The target, a bacterial ketosteroid isomerase-like protein: MTTNEQIIREVYAAAEGASLDPDRFASLFHDDGYFLDQASGMRWTGDEVRQPIQGTASAFPDMHRELLSFYSAGDVVIVELRLQGTHQGDLMTPNGVVPPSGERFDIPCCDVFHLRDGKVSSFHCYNEFPAWLSSIVSR

The starting design, a 75-residue minibinder: MTRKKYERRLAIALNYIRRIGKNLDIDASIEFDDETDEPTGFSVSVKPKEGGDEEIAEQYAEYISRLVARLRKER

A model of the two together, with the target as the first chain:
Amino acid sequence: MTTNEQIIREVYAAAEGASLDPDRFASLFHDDGYFLDQASGMRWTGDEVRQPIQGTASAFPDMHRELLSFYSAGDVVIVELRLQGTHQGDLMTPNGVVPPSGERFDIPCCDVFHLRDGKVSSFHCYNEFPAWLSSIVSR
Amino acid sequence: MTRKKYERRLAIALNYIRRIGKNLDIDASIEFDDETDEPTGFSVSVKPKEGGDEEIAEQYAEYISRLVARLRKER
């Protein structure tokens, strides 16, 4: 396991709903490093990265990331994973607040990280939350 | 939970709502007793900006009210 892979495992551990640590999560990013949700196009830079992981864990207090594969080359780490949880809290969306549905999710995700000097420069998250959200609001 | 921790947790949530909800004018705070630092109340105002939706603003106002209630219980 490379040093960069170990750093990324710490990023995921800090984002786990049951053991959420937003200050630790943010500390693993450069001050100008960012998280980009590729599904929504939204970007959070530096200390702002606390916002989405707090919001996500509020909607999904049992949020878990099942890490399947790590691919590393130089300063890049790519992770294939499953995003898992239960919709037990209010979910913030551009179209309003979706009350807890009790629906479980287990959806694919691919994360692309660039690191510099042992901290995250960029985190691009290719998730399928919009498709899942569509499936629960259309019922 | 200290007054500073309450204020920080609320601020993070409000900033996230401003990003996600789009076109929202948000004014929210927790009120404290200056001698005890106990939370004594809160104020919430969420209004749509130009291009905003009144129903969405109301849903977010209700969310913030629930958030503050939870924060007060976690003392």

Binder helix 1 lies against a target strand (M42 to W44) and a helical stretch (E48 to G55), while helix 2 covers the target loop from D90 to V97. All structures and binding effects here are computed, not measured at the bench. Edited positions always belong to the binder.

The R8→H/N15→T/Y63→R change is predicted to hurt binding badly relative to the start, our working design for now. Originally, R8 forms a salt bridge with target D23, N15 touches target Q51, and Y63 rests on target D90 and M92. The mutant cannot be placed reliably, and no single edit can be blamed.

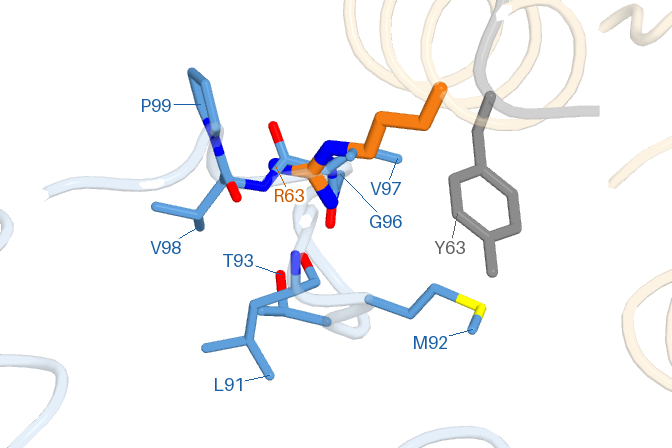
Y63→R overlaid on the earlier pose, with the old side chain gray, the new one orange, and target residues including M92 and V97 blue. The close-ups each come from a single predicted structure, whose polar contacts are dashed; a bond that most other predictions lack is treated as absent in the text.

As I read the prediction, R8→W/I12→A/Y16→L is a large loss for binding. I12 originally contacts target R50, Q51 and Q54, while Y16 nestles among target W44, Q51, P52, G55 and M92. Shrinking both may hollow out the interface, though the mutant's docking is too uncertain to tell.

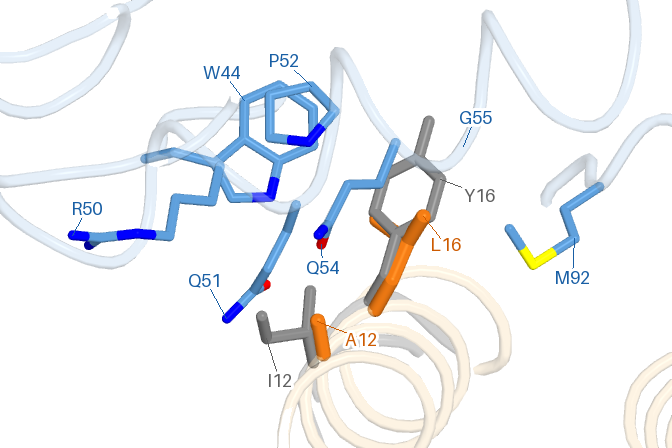
Y16→L and I12→A beside target W44, Q51 and Q54.

N15→Y/Y16→I versus the working design: a big predicted advantage to the working design. No dependable complex emerges. Branched isoleucine may fit poorly where the Y16 ring meets target W44 and P52, or the new tyrosine may crowd target Q51.

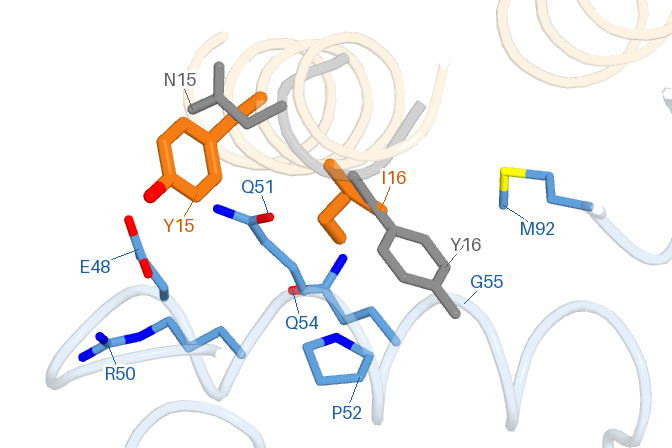
Y16→I and N15→Y overlaid on the earlier pose, near target Q51 and P52.

With R19→N, the modelled binder holds the target far less tightly. Arginine pairs with target E48, lies against W44 and hydrogen-bonds to the R43 backbone. The shorter, neutral asparagine manages only a hydrogen bond to target Q51, so reach and charge probably both matter.

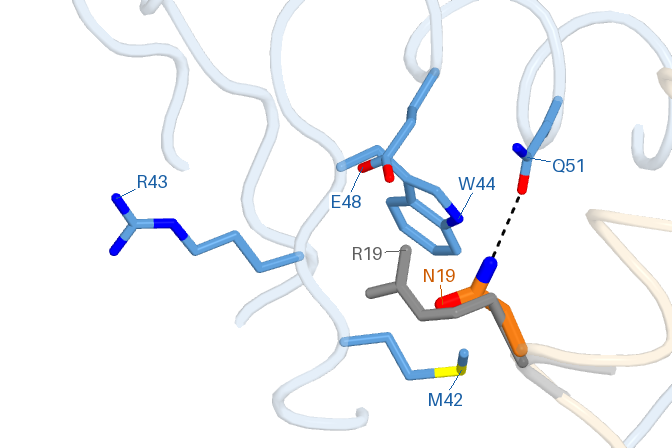
R19→N with target R43, W44, E48 and Q51.

According to the prediction, the I12→D/I17→Y/R72→K mutant binds better, and it becomes the working design. D12 trades nonpolar contact for a salt bridge to target R50 and a hydrogen bond to target Q54. Y17 keeps the contact with target M92, although binder Y16 and I20 lose theirs. Position 72 has no lasting contact either way. The new charge pair is a plausible contributor, but it is not isolated here.

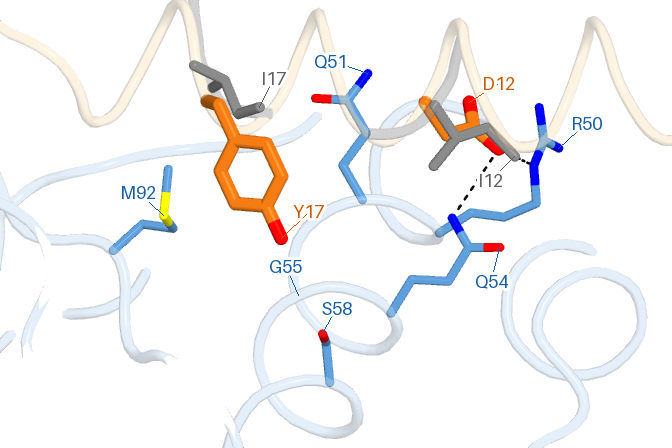
I12→D and I17→Y with target R50, Q54 and M92.

The D12→I/Y17→I/Y63→A change sharply hurts predicted binding, leaving no trustworthy placement. It removes the charge facing target R50, the ring at 17 touching target M92, and the Y63 hydroxyl that now bonds to target S58.

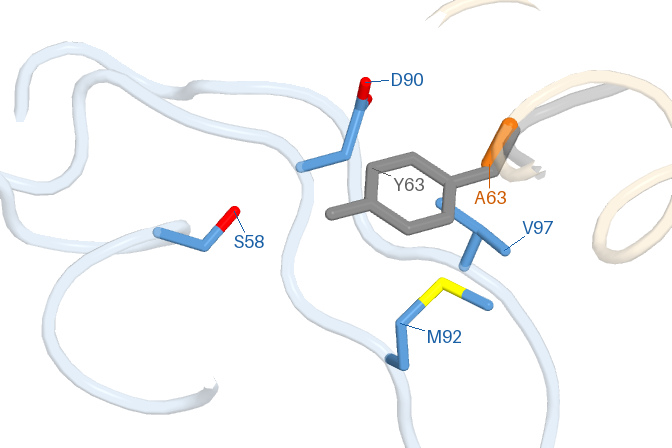
Y63→A overlaid on the earlier pose, near target S58, D90 and M92.

The way I see it, Y60→V/Y63→D is a heavy computed loss. Y60 normally lies across target M92, G96 and V97 and hydrogen-bonds to the T93 backbone, which valine's side chain cannot do. D63 might also repel target D90, but without a settled complex both explanations are guesses.

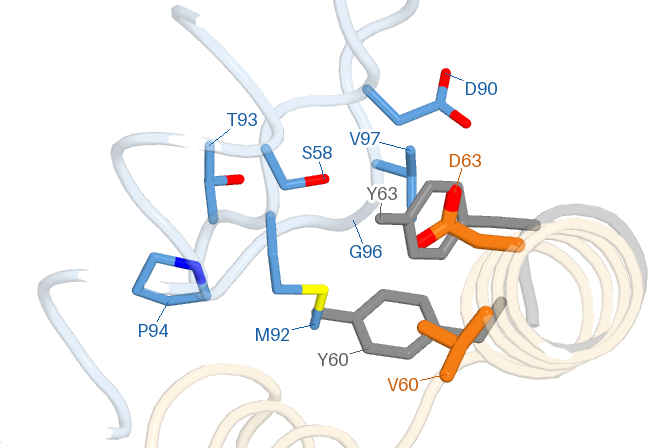
Y60→V and Y63→D with target D90, M92, T93 and V97.

K5→E/D12→Q/I20→E versus the working design: the prediction strongly favors the working design and leaves the mutant's position unresolved. K5 only grazes target D23, so I would look first at the lost charge pairing with target R50, or at the carboxylate replacing I20 against target M42 and T93.

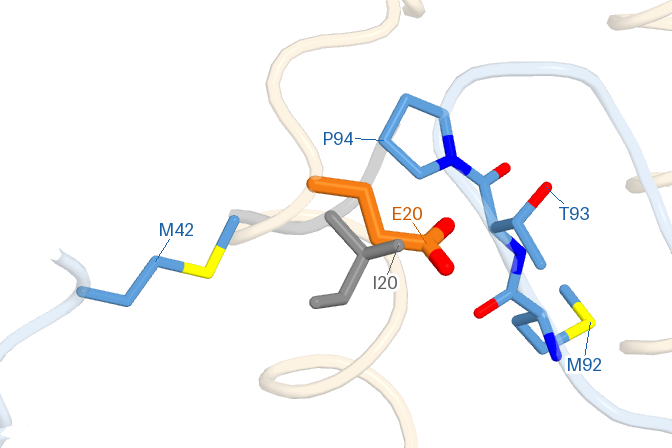
I20→E overlaid on the earlier pose, near target M42 and T93.

With Y63→A alone, the binder is predicted to bind more tightly, and the edit is kept. Alanine gives up the hydrogen bond to target S58 but still touches D90 and M92, and adds V97. Binder D12, N15 and I20 also gain packing against target Q54, Q51 and P94, respectively. Perhaps a small, uncharged side chain lets both helices seat better.

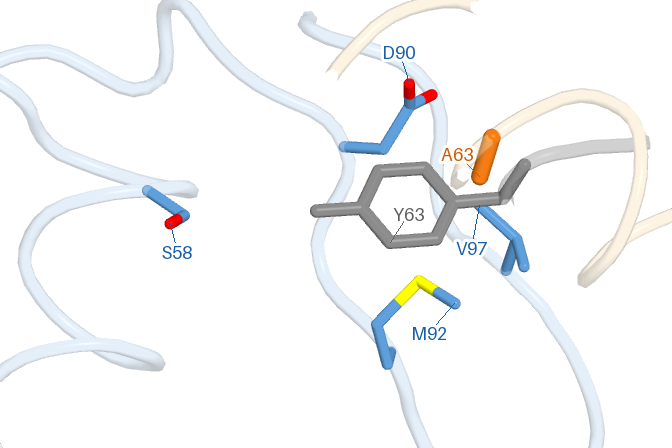
Y63→A with target S58, D90, M92 and V97.

By the prediction, the Y17→I/K22→P mutant binds far worse than the working design, with no clear docking. Y17 had touched target M92, and K22, in a binder loop, had touched target P94. Either losing the ring or constraining that loop with proline could be responsible.

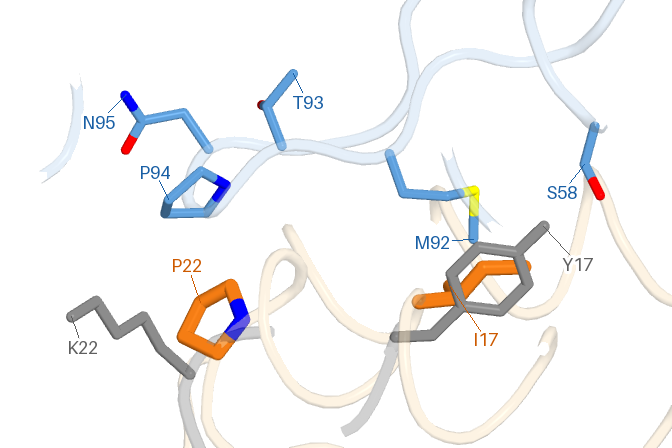
Y17→I and K22→P overlaid on the earlier pose, near target M92 and P94.

The R9→Y change is about neutral for predicted binding and is not kept. Both residues lean on target Q54 from helix 1, and the mutant adds a backbone hydrogen bond there. That may be offset as binder D12 loses packing against Q54 and binder R70 loses a hydrogen bond to the target S58 backbone.

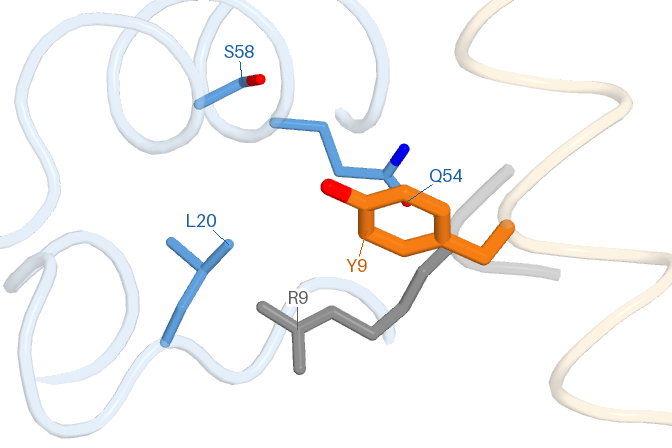
R9→Y with target L20, Q54 and S58.

To my eye, Y6→R/R9→Y is a computed gain for binding, and both edits carry forward. The contacts shift just as with R9→Y alone, which points to R6 as the difference, at least alongside Y9. Yet position 6 makes no consistent target contact before or after, so the contacts don't explain the gain.

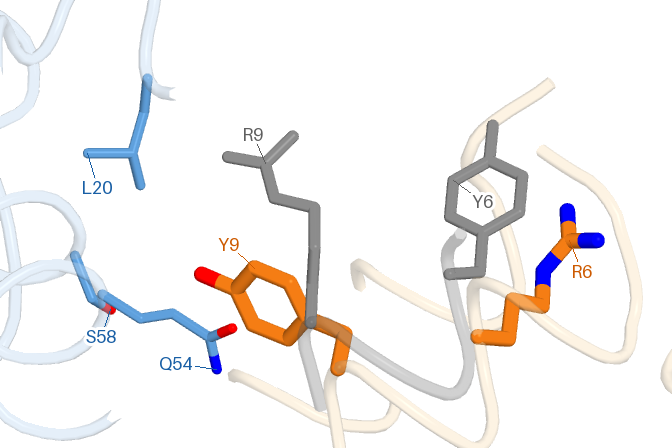
R9→Y and Y6→R with target L20, Q54 and S58.

Y9→D/Y16→N versus the working design: a wide predicted margin for the working design. Short polar groups replace the rings against target Q54 and the W44/P52 patch, and no convincing complex remains. That fits a need for the Y16 ring, though D9 may share the blame.

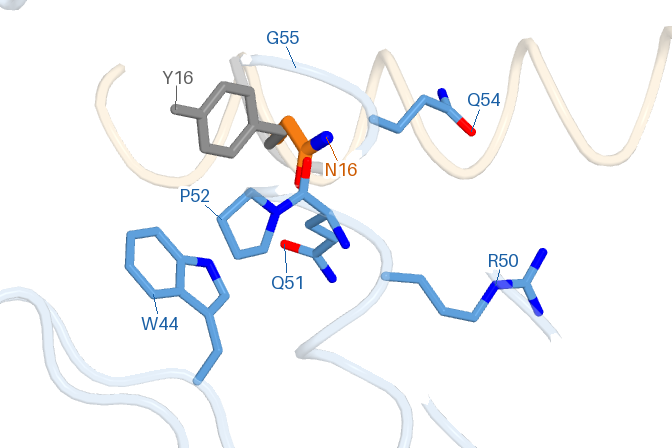
Y16→N overlaid on the earlier pose, near target W44, Q51 and P52.

With Q59→G, the binder is expected to bind about as tightly, and the working design stands. Glutamine in helix 2 touches target V97 and hydrogen-bonds to its backbone, whereas glycine only brushes it. Those contacts seem dispensable.

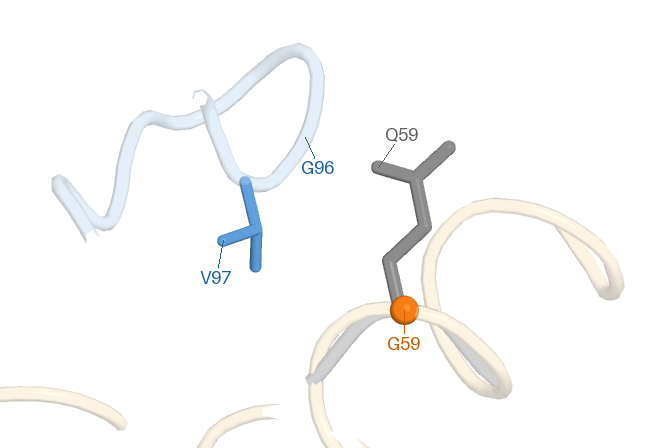
Q59→G with target G96 and V97.

According to the prediction, the R8→D mutant binds much like the working design, so R8 stays. Aspartate loses the salt bridge to target D23 and finds no steady partner, but the edit also removes a positive charge near target R50, so the effects may cancel. Binder Y9 loses its backbone hydrogen bond to target Q54, while binder D12 gains contact there and binder Y9 and Y17 reach target S58.

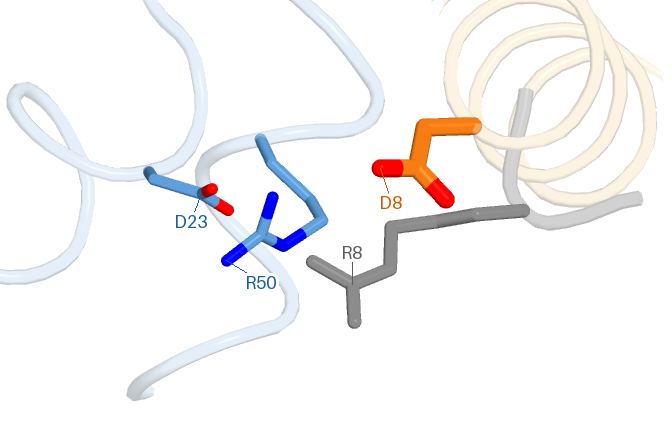
R8→D with target D23 and R50.

The Y17→I change on its own severely hurts modelled binding. With the ring against target M92 gone, the binder no longer docks convincingly. The starting design does dock with I17, so the need for tyrosine seems to depend on the edits around it.

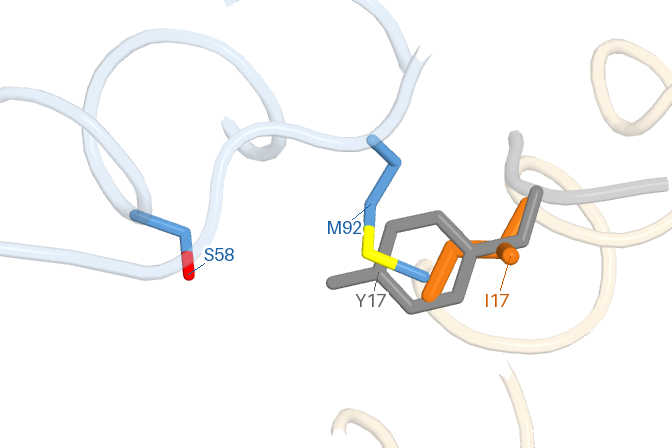
Y17→I overlaid on the earlier pose, near target S58 and M92.

The best design overall carries Y6→R/R9→Y/I12→D/I17→Y/Y63→A/R72→K. It has a confidently modelled interface and is predicted to bind far better than the start.

Its sequence: MTRKKRERYLADALNYYRRIGKNLDIDASIEFDDETDEPTGFSVSVKPKEGGDEEIAEQYAEAISRLVARLKKER

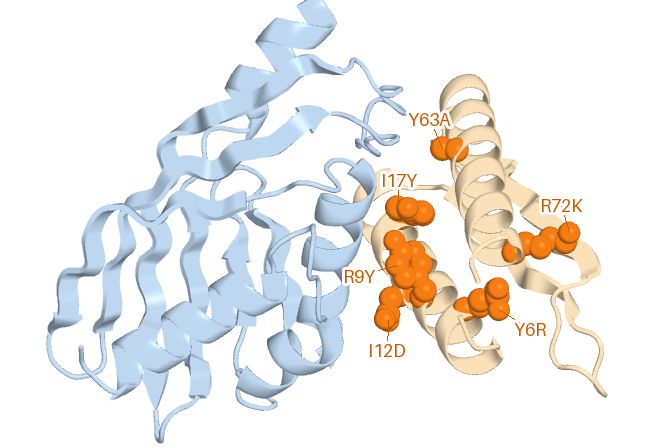
The whole final complex, target pale blue and binder pale orange, with side chains that differ from the start as orange spheres.

On binder helix 1, the predictions favor a long, positive side chain at 19 for target E48 and W44, and an aromatic ring at 17 against target M92. Single edits support both. Combined edits suggest, less firmly, an acid at 12 facing target R50, tyrosine at 16 against target W44 and P52, and a hydrophobic residue at 20 beside target M42. Binder R6 and Y9 are favored as a pair.

On helix 2, the predictions prefer alanine to tyrosine at 63 and appear to favor keeping Y60 across the target loop. Binder positions 8 and 59 tolerate the single edits tried. I would avoid shortening R19 or removing the ring at 17, and be wary of replacing Y16 or Y60 or putting a charge at 20 or 63, although those warnings rest only on mutants with several edits.